Substitutions in a nanobody modelled against an M15 family metallopeptidase

The target was an M15 family metallopeptidase from a Gammaproteobacteria bacterium.

Target sequence: MTEQTTHAELQSRVRDTLRKLGASADLLEQRRLPVYPDALKLVIADVSASGREHLLVPEAAASWKRMRETAKADGISLIIISAFRSFDRQYKLVSDKLNRGETIREVFAVMAPPGCSEHHTGRALDVGTLGCEPVSEEFAESAAFHWLTRNAARFGFRLSFPRDNQWGFDYEPWHWCYRGEHATED

Starting nanobody, numbered sequentially along the chain: QVQLQESGGGLVQAGGSLRLSCAASGTDEIIESMGWYRQAPGKERELVAGIFSIGDERYADSVKGRFTISRDNAKNTVYLQMNSLKPEDTAVYYCAVLAEGPGDSGRLSLYWGQGTQVTVSS

Modelled complex:
């Protein structure tokens, strides 16, 4: 039996981590960010040409595989750039940006604080395609993105951060999250 | 920093063969995707062949059956074997890789080779 962190314990961990990064612990409330515990049951959803394994929860992995095969049949290349990320992995990514001289405001405009990323759930993907710079707005002009806007919903994937999203993140055409094939769209 | 070194281009008669090579350095084992593009004068750059994941290799319709993409993981090298070449295959050929640079914490970038000319005479 697997134990899970309580919501209050997770919020406390997120606030402590924000302080450690030099950010206001109040950011969580100010932006009304959700907190996500790390997924506990993960499977290999895809393996890159170099053998890097990308992990998702079982239902998201199964749906990704079907979506990728349908895209392939339509002549569209979909590549996982990033899938599951642990709390600690997100902390490392944020820390690296800060160490390169980006400000707290700049970093958290484009990525979630550790504990607040949909990637923790094992349901979120950063999607790319060869020939397009990864994790950039250039993806929105690609055939892959246009295919996703027409087709991803029937596989249970939704674009999480459209322009002017409620969380104050920049537009992220690469970020798609599995919400279930029977979930209502919002 | 990831660097790509292309070789194997040149002038060849129609019906001949060439093998392009693209060796990646500055990255150890983190190449997520790779491929070959080509651009003829006055035309858009187009995908010729790509390796998108294990077992997922794709070819432009115009080269299917004639071109084969492959990789050697030990050498971090991608190859394009081009057989039965036609004058319409004349273009600058570019290697593209999606790779993690050294010292980057899982950050992927797109890298392009400098291009190698392939000229097929009739």
């Amino acid at each position: 039996m697997t134990e899970q962190t309580t919501h209050a314990e997770l919020q406390s961990r997120v606030r402590d981590t924000l302080r450690k990064l030099g950010a206001s612990a109040d950011l969580l409330e100010q932006r009304r960010l959700p907190v996500y515990p790390d997924a506990l049951k993960l499977v290999i959803a895809d393996v890159s040409a170099s053998g890097r394994e990308h992990l998702l929860v079982p239902e998201a992995a199964a749906s990704w595989k079907r979506m990728r095969e349908t895209a392939k049949a339509d002549g569209i290349s979909l590549i996982i750039i990033s899938a599951f990320r642990s709390f600690d992995r997100q902390y490392k990514l944020v820390s690296d940006k800060l160490n390169r001289g980006e400000t707290i405001r700049e970093v958290f405009a484009v990525m979630a604080p550790p504990g607040c990323s949909e990637h923790h759930t094992g349901r979120a993907l950063d999607v790319g395609t060869l020939g397009c710079e990864p994790v950039s707005e250039e993806f929105a002009e690609s055939a892959a993105f246009h295919w996703l806007t027409r087709n991803a919903a029937r596989f249970g994937f939704r674009l999480s951060f459209p322009r002017d999203n409620q969380w104050g993140f920049d537009y992220e055409p690469w970020h798609w999250c599995y919400r279930g094939e029977h979930a209502t769209e919002d | 920093q990831v660097q790509l070194q292309e070789s194997g281009g040149g002038l060849v008669q129609a019906g001949g063969s060439l093998r392009l090579s693209c060796a990646a350095s500055g990255t150890d084992e983190i190449i997520e995707s790779m491929g070959w593009y080509r651009q003829a004068p006055g035309k858009e750059r187009e995908l010729v062949a790509g390796i998108f994941s294990i077992g997922d290799e794709r070819y432009a319709d115009s080269v299917k059956g004639r071109f084969t993409i492959s990789r050697d993981n030990a050498k971090n090298t991608v190859y394009l074997q081009m057989n039965s070449l036609k004058p319409e295959d004349t273009a600058v050929y570019y290697c593209a890789v999606l790779a993690e640079g050294p010292g980057d914490s899982g950050r992927l970038s797109l890298y392009w080779g400098q291009g190698t000319q392939v000229t097929v005479s009739s």

All structures and binding effects described here were predicted by computation, not measured in a laboratory.

The first variant, S33A in CDR1, outperformed the starting design in silico. Serine had only grazed target I79 and L130, whereas alanine rested against I79. Removing a hydroxyl from beside these hydrophobic side chains probably made for a better match. Nearby, binder I31 gained a backbone hydrogen bond to target S48, while binder E32 lost its bond to that residue. This variant became the parent, the design on which further substitutions were made.

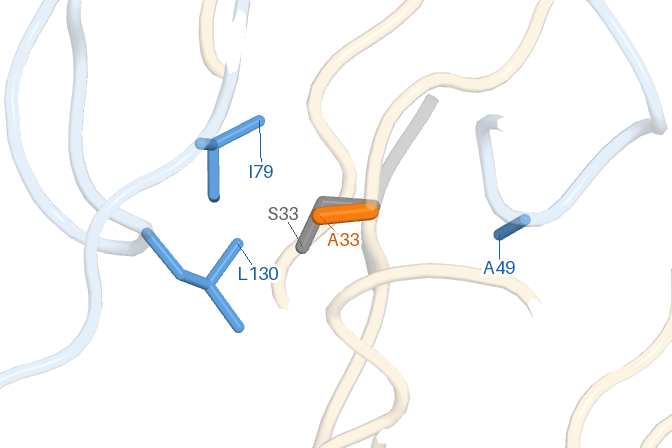
S33A near target A49, I79 and L130, with the old side chain gray, the new one orange and target residues blue. These views use one predicted model apiece and draw its polar contacts as dashes; some don't hold up in repeat predictions, and the text doesn't count them.

I30T/D56T, in CDR1 and CDR2, ranked far worse than the parent and was dropped. Binder I30 had lain against target R52, and binder D56 had formed a salt bridge with target K72. The variant could not be placed reliably on the target, so its contacts were unknown. Threonine cannot supply the charge for that bridge, a plausible cost, but either substitution could have been responsible.

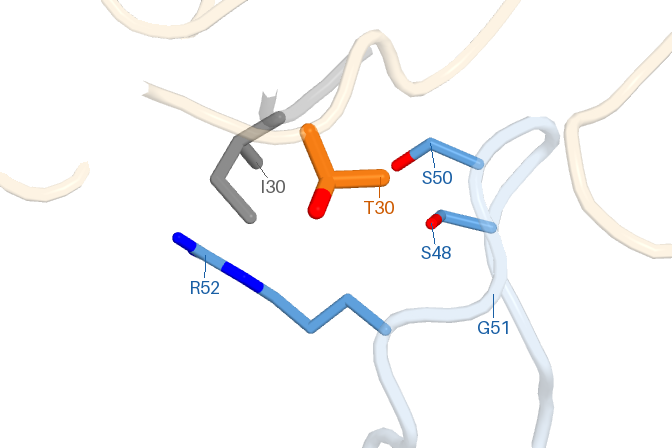
I30T near target S48, S50, G51 and R52, with the variant superimposed on the parent's pose.

G103S/L108F changed two CDR3 residues and ranked better. Position 103 made no lasting contact as either glycine or serine. F108 met target I81 and P134, as leucine had, and its broad ring may have covered this nonpolar patch more fully. Binder L98 also reached I81, and binder E100 added a salt bridge to target R89. The contributions of the two substitutions could not be separated, and both entered the new parent.

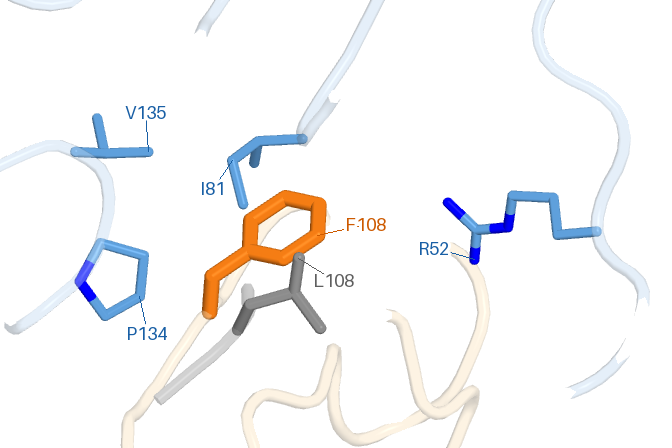
L108F with target R52, I81, P134 and V135.

F52W/G106A underperformed in silico and was not kept. In CDR2, binder F52 had touched target S77, I79 and L130. Tryptophan retained the first two and hydrogen-bonded to S77, but lost L130, and the binder shifted on the target. In CDR3, position 106 stayed at the fringe of the interface, near target R89. The larger ring may have fitted poorly, though alanine could also have restricted a loop that relied on glycine's flexibility.

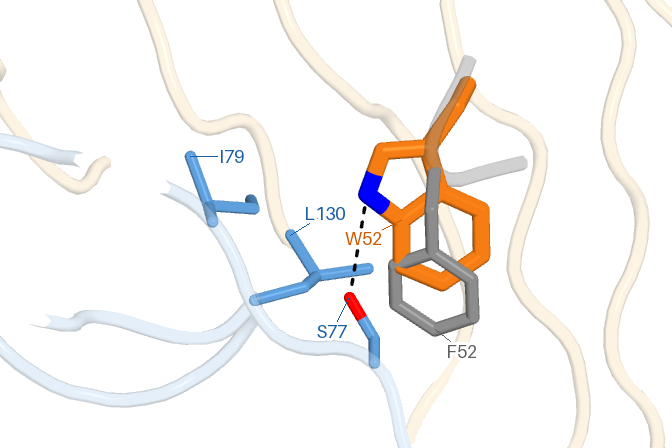
F52W with target S77, I79 and L130, the parent superimposed on the variant's pose.

The variant I51T/D104E also ranked worse, leaving the parent in place. Binder I51 in CDR2 had merely brushed target A49, and threonine made no stable contact. In CDR3, D104 had formed a salt bridge with target R52 and a backbone hydrogen bond to target R89. Glutamate made neither, and the pose moved. An extra methylene can misplace a carboxylate even though the charge is conserved, but I51T may have contributed too.

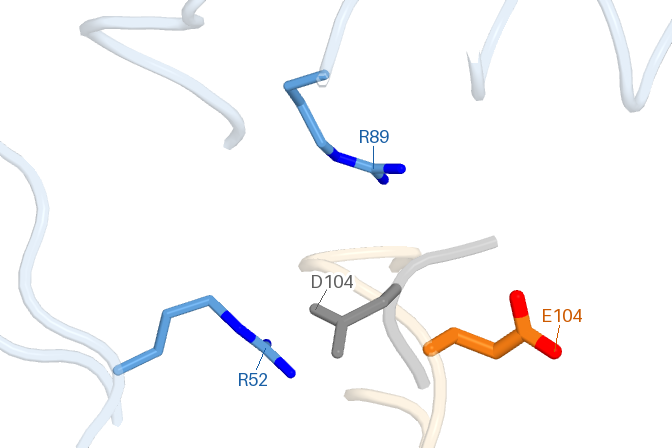
D104E beside target R52 and R89.

R58Q, in CDR2, ranked level with the parent and was not adopted. Arginine had lain against target K72, itself positively charged. Glutamine kept that contact, reached target S77 and hydrogen-bonded to the backbone of target I76. The added contacts brought no net gain, and the positive charge at position 58 appeared dispensable.

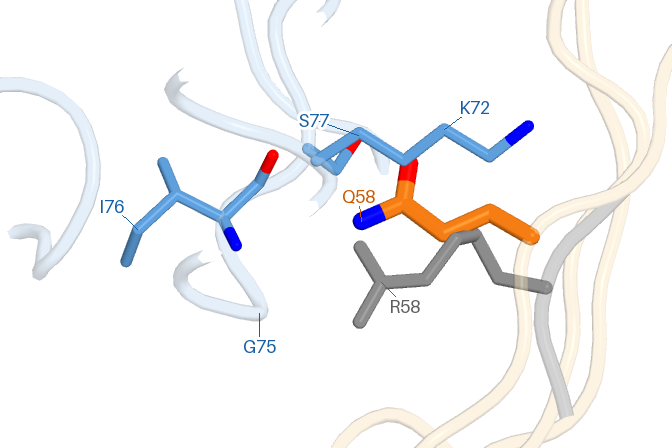
R58Q with target K72, G75, I76 and S77.

With R58L, the ranking again stayed about the same, and the parent was retained. Leucine spread across target K72, G75, I76 and S77 without any side-chain hydrogen bond. This surface evidently accepted a nonpolar residue as readily as a polar one of similar size.

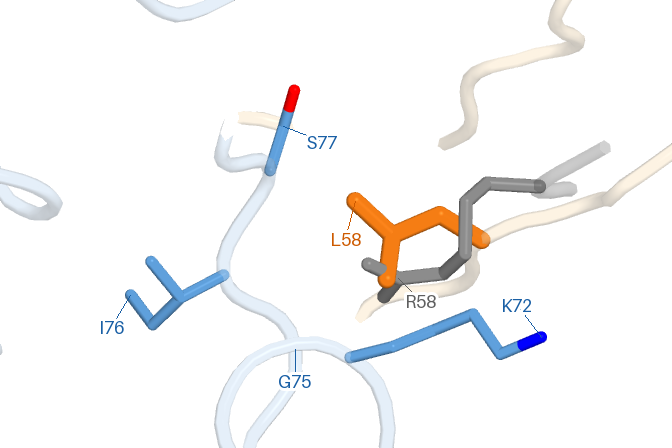
R58L with target K72, G75, I76 and S77.

E100R/S109R, both in CDR3, underperformed by a wide margin in silico and was discarded. Binder E100 had formed salt bridges with target R52 and R89. Arginine removed these and put a positive charge against target R52. Position 109 only skimmed target E133 and P134 before and after, so R109 gained no salt bridge. The charge reversal at position 100 was the likelier cause, although it was not tested alone.

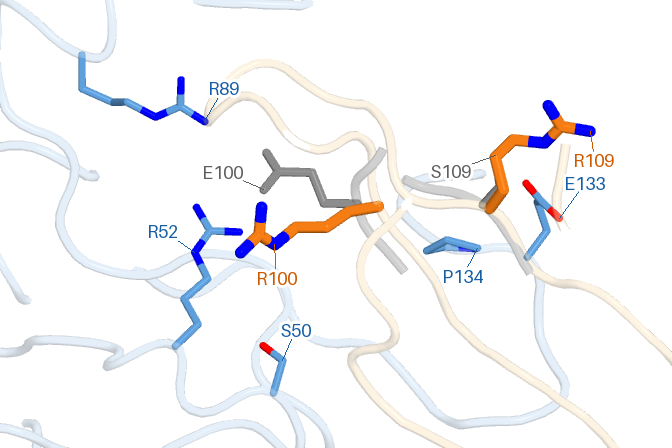
E100R/S109R with target S50, R52, R89, E133 and P134.

R58S ranked worse and was set aside. Serine still touched target K72 but gained none of the further contacts made by glutamine or leucine, and binder D56 now sat near the like charge of target E69. Since those two replacements had also removed the positive charge without penalty, the inference was that position 58 needed some bulk.

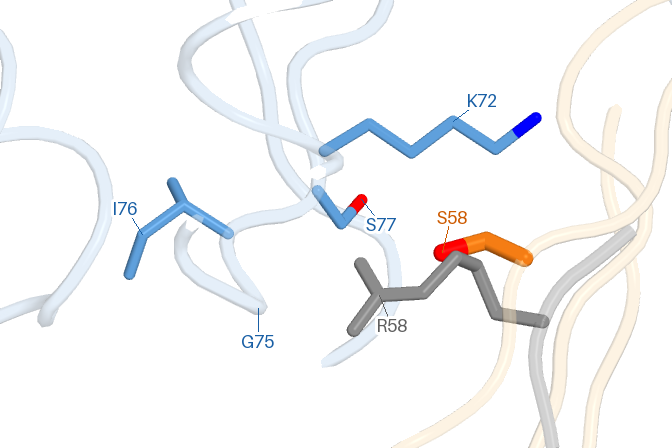
R58S with target K72, G75, I76 and S77.

I30Q left the ranking essentially unchanged and was not carried forward. Glutamine leaned on target R52 as isoleucine had, so this CDR1 contact did not seem to require a hydrophobic residue. That tolerance cast more suspicion on D56T in the earlier I30T/D56T pair, without clearing threonine at position 30.

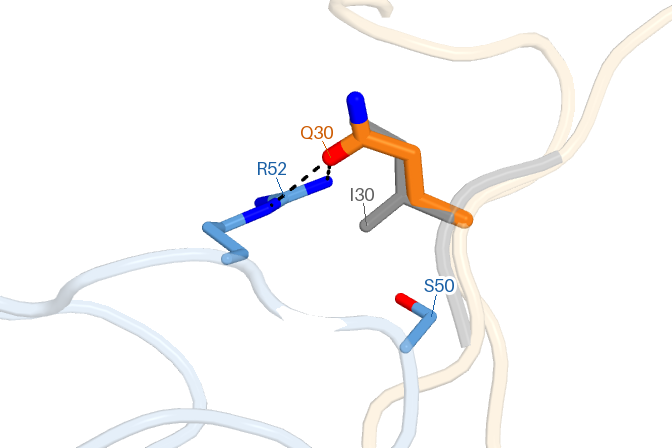
I30Q beside target S50 and R52.

A33I/R58F outperformed the parent in silico. Isoleucine kept alanine's contact with target I79 and extended to target L130. Phenylalanine left target K72 and settled on G75, S77 and L130 as the pose shifted. Both new side chains thus converged on L130, suggesting better burial of this hydrophobic patch, though neither could be credited alone. Binder I30 moved from target R52 to A49 and S50, and binder I31 lost its backbone bonds to target S48 and S50. Those changes had also occurred in variants that ranked level or worse, so they did not explain the gain. This variant became the parent.

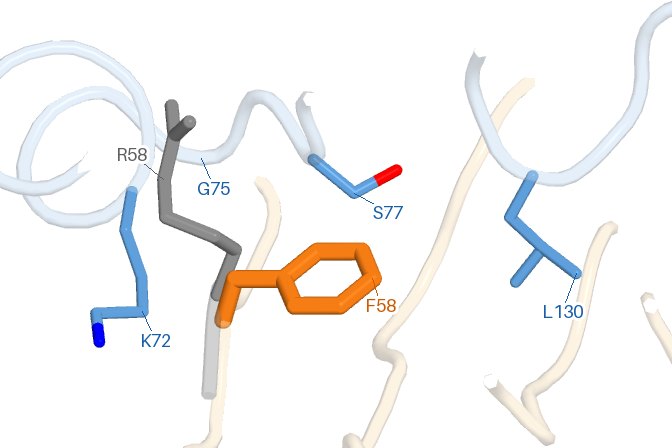
R58F with target K72, G75, S77 and L130, the preceding parent superimposed on the variant's pose.

I33Y/S53I ranked far worse and was rejected. Binder I33 had been seated on target I79 and L130, while binder S53 in CDR2 had made only glancing contact with target A49. No dependable pose emerged for the variant. Both substitutions added bulk, so crowding was a reasonable guess, but there were no new contacts to confirm it.

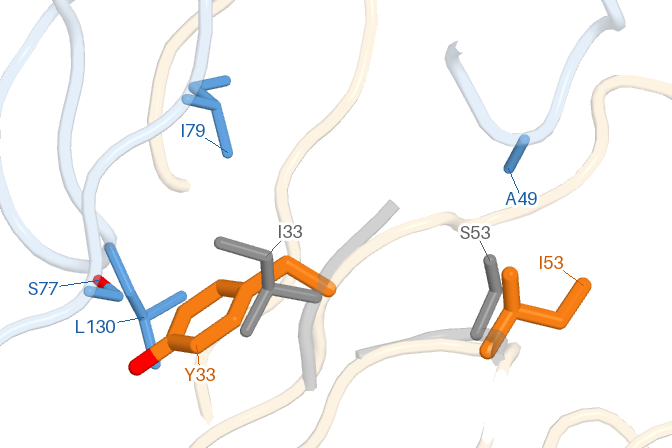
I33Y/S53I near target A49, S77, I79 and L130, with the variant superimposed on the parent's pose.

E57D/E100D shortened two acidic side chains and underperformed in silico, so the parent stood. Position 57 in CDR2 remained in marginal contact with target K72. In this parent, binder E100 hydrogen-bonded to target S48 and S50 and formed a salt bridge with target R52. Aspartate kept the serine bonds and added one to the S50 backbone, but lost the bridge. Binder I33 also lost target I79, and binder F58 lost target L130. Glutamate's reach therefore seemed to matter, although an effect of E57D could not be excluded.

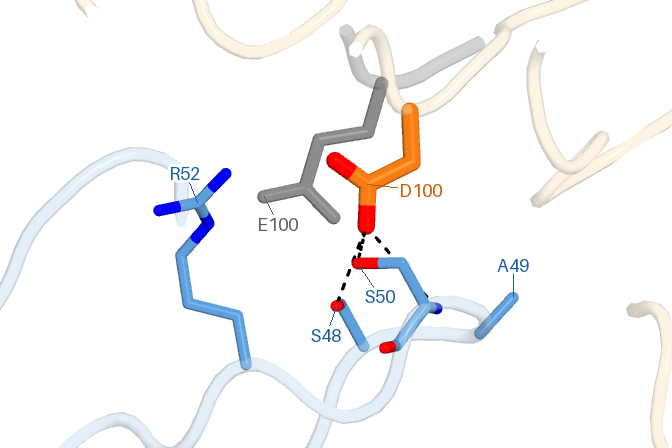
E100D with target S48, A49, S50 and R52.

D56N ranked worse and was not retained. Asparagine, close to aspartate in shape, still lay against target K72 but could not form the salt bridge. It also removed the like-charge pairing with target E69, which apparently did not compensate. This single substitution gave the clearest evidence that a negative charge at binder position 56 supported predicted binding.

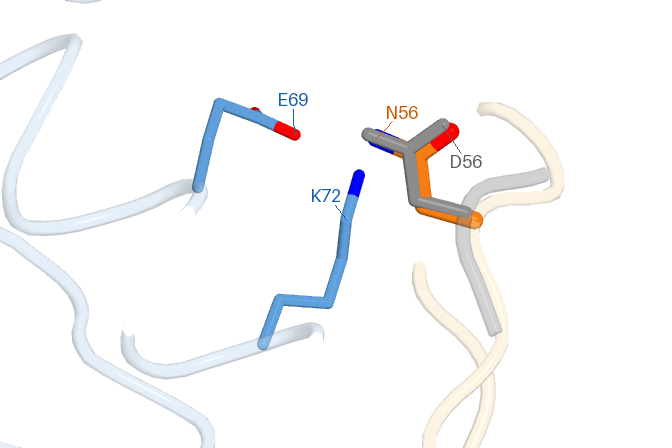
D56N beside target E69 and K72.

S105D/L110T, in CDR3, ranked on a par with the parent, which was kept. D105 lay at the edge of target R52, R89 and L93 without forming a salt bridge. Binder L110 had rested along target G131, C132 and E133, and threonine gave up E133 while adding a hydrogen bond to the C132 backbone. That exchange may have been roughly even, or the two substitutions may have offset each other.

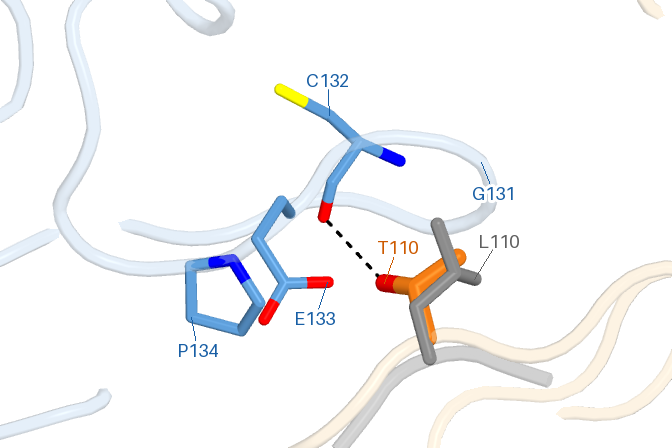
L110T with target G131, C132, E133 and P134.

S105R/F108Y likewise made no clear difference in silico and was not adopted. Binder S105 had scarcely reached target R52, and arginine came near the like charge of target R100 without an evident penalty. Y108 covered target I79, I81 and P134 just as phenylalanine had, and its hydroxyl formed no hydrogen bond to the target. The ring seemed to be the useful part of either residue.

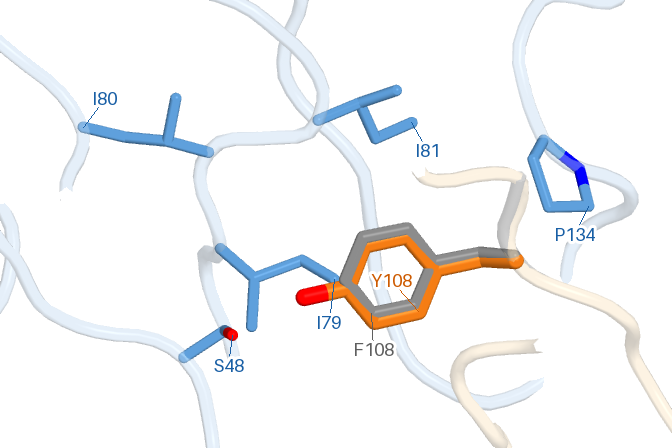
F108Y with target S48, I79, I80, I81 and P134.

I31L ranked about the same as the parent and was left out. Isoleucine at this CDR1 position had only a faint contact with target A49, and leucine had no consistent one. Exchanging similar side chains that hardly met the target had understandably little effect.

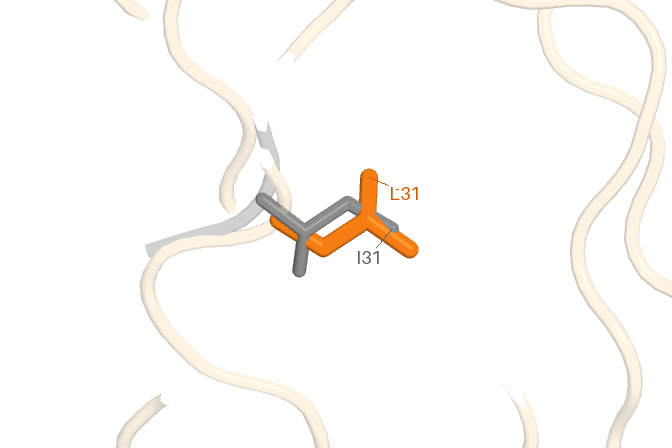
I31L, with no target residue close enough to be drawn.

The best design overall was the A33I/R58F variant, which carried S33I/R58F/G103S/L108F relative to the start. It ranked far better than the starting nanobody, and its interface was predicted with confidence.

Final sequence: QVQLQESGGGLVQAGGSLRLSCAASGTDEIIEIMGWYRQAPGKERELVAGIFSIGDEFYADSVKGRFTISRDNAKNTVYLQMNSLKPEDTAVYYCAVLAEGPSDSGRFSLYWGQGTQVTVSS

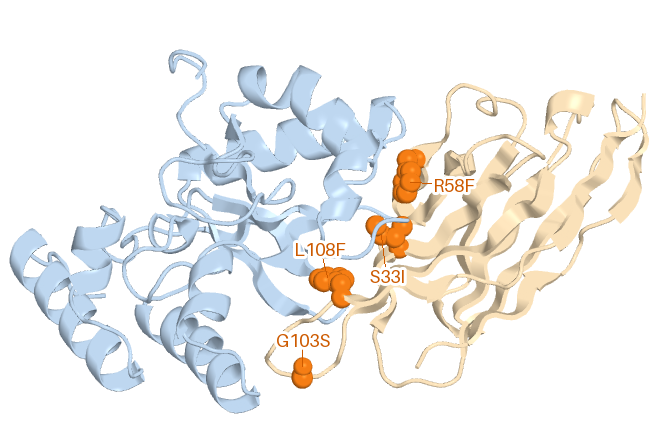
The whole final complex, with the target pale blue, the binder pale orange and side chains that differ from the start as orange spheres.

The predictions favored nonpolar coverage of target I79, I81, L130 and P134. Binder I33, F52, F58, L98 and F108 shared this work, with framework Y37 and W112 and the CDR3 residue L110 along the target loop from L130 to E133. The preferred combination had a branched aliphatic residue at binder position 33 and aromatic rings at 52, 58 and 108, although I33, F58 and F108 each arrived in a paired substitution. Around this core, the predictions favored aspartate at binder position 56 for target K72, and glutamate at binder position 100, long enough to reach target R52 while bonding to S48 and S50. Binder positions 30, 31, 105 and 110 appeared more tolerant.

The clearest things to avoid were neutralizing binder D56 and shrinking position 58 to serine. On the less certain evidence of paired substitutions, the predictions also disfavored reversing the charge of binder E100 or shortening it, lengthening D104, and adding further bulk at binder positions 33, 52 or 53.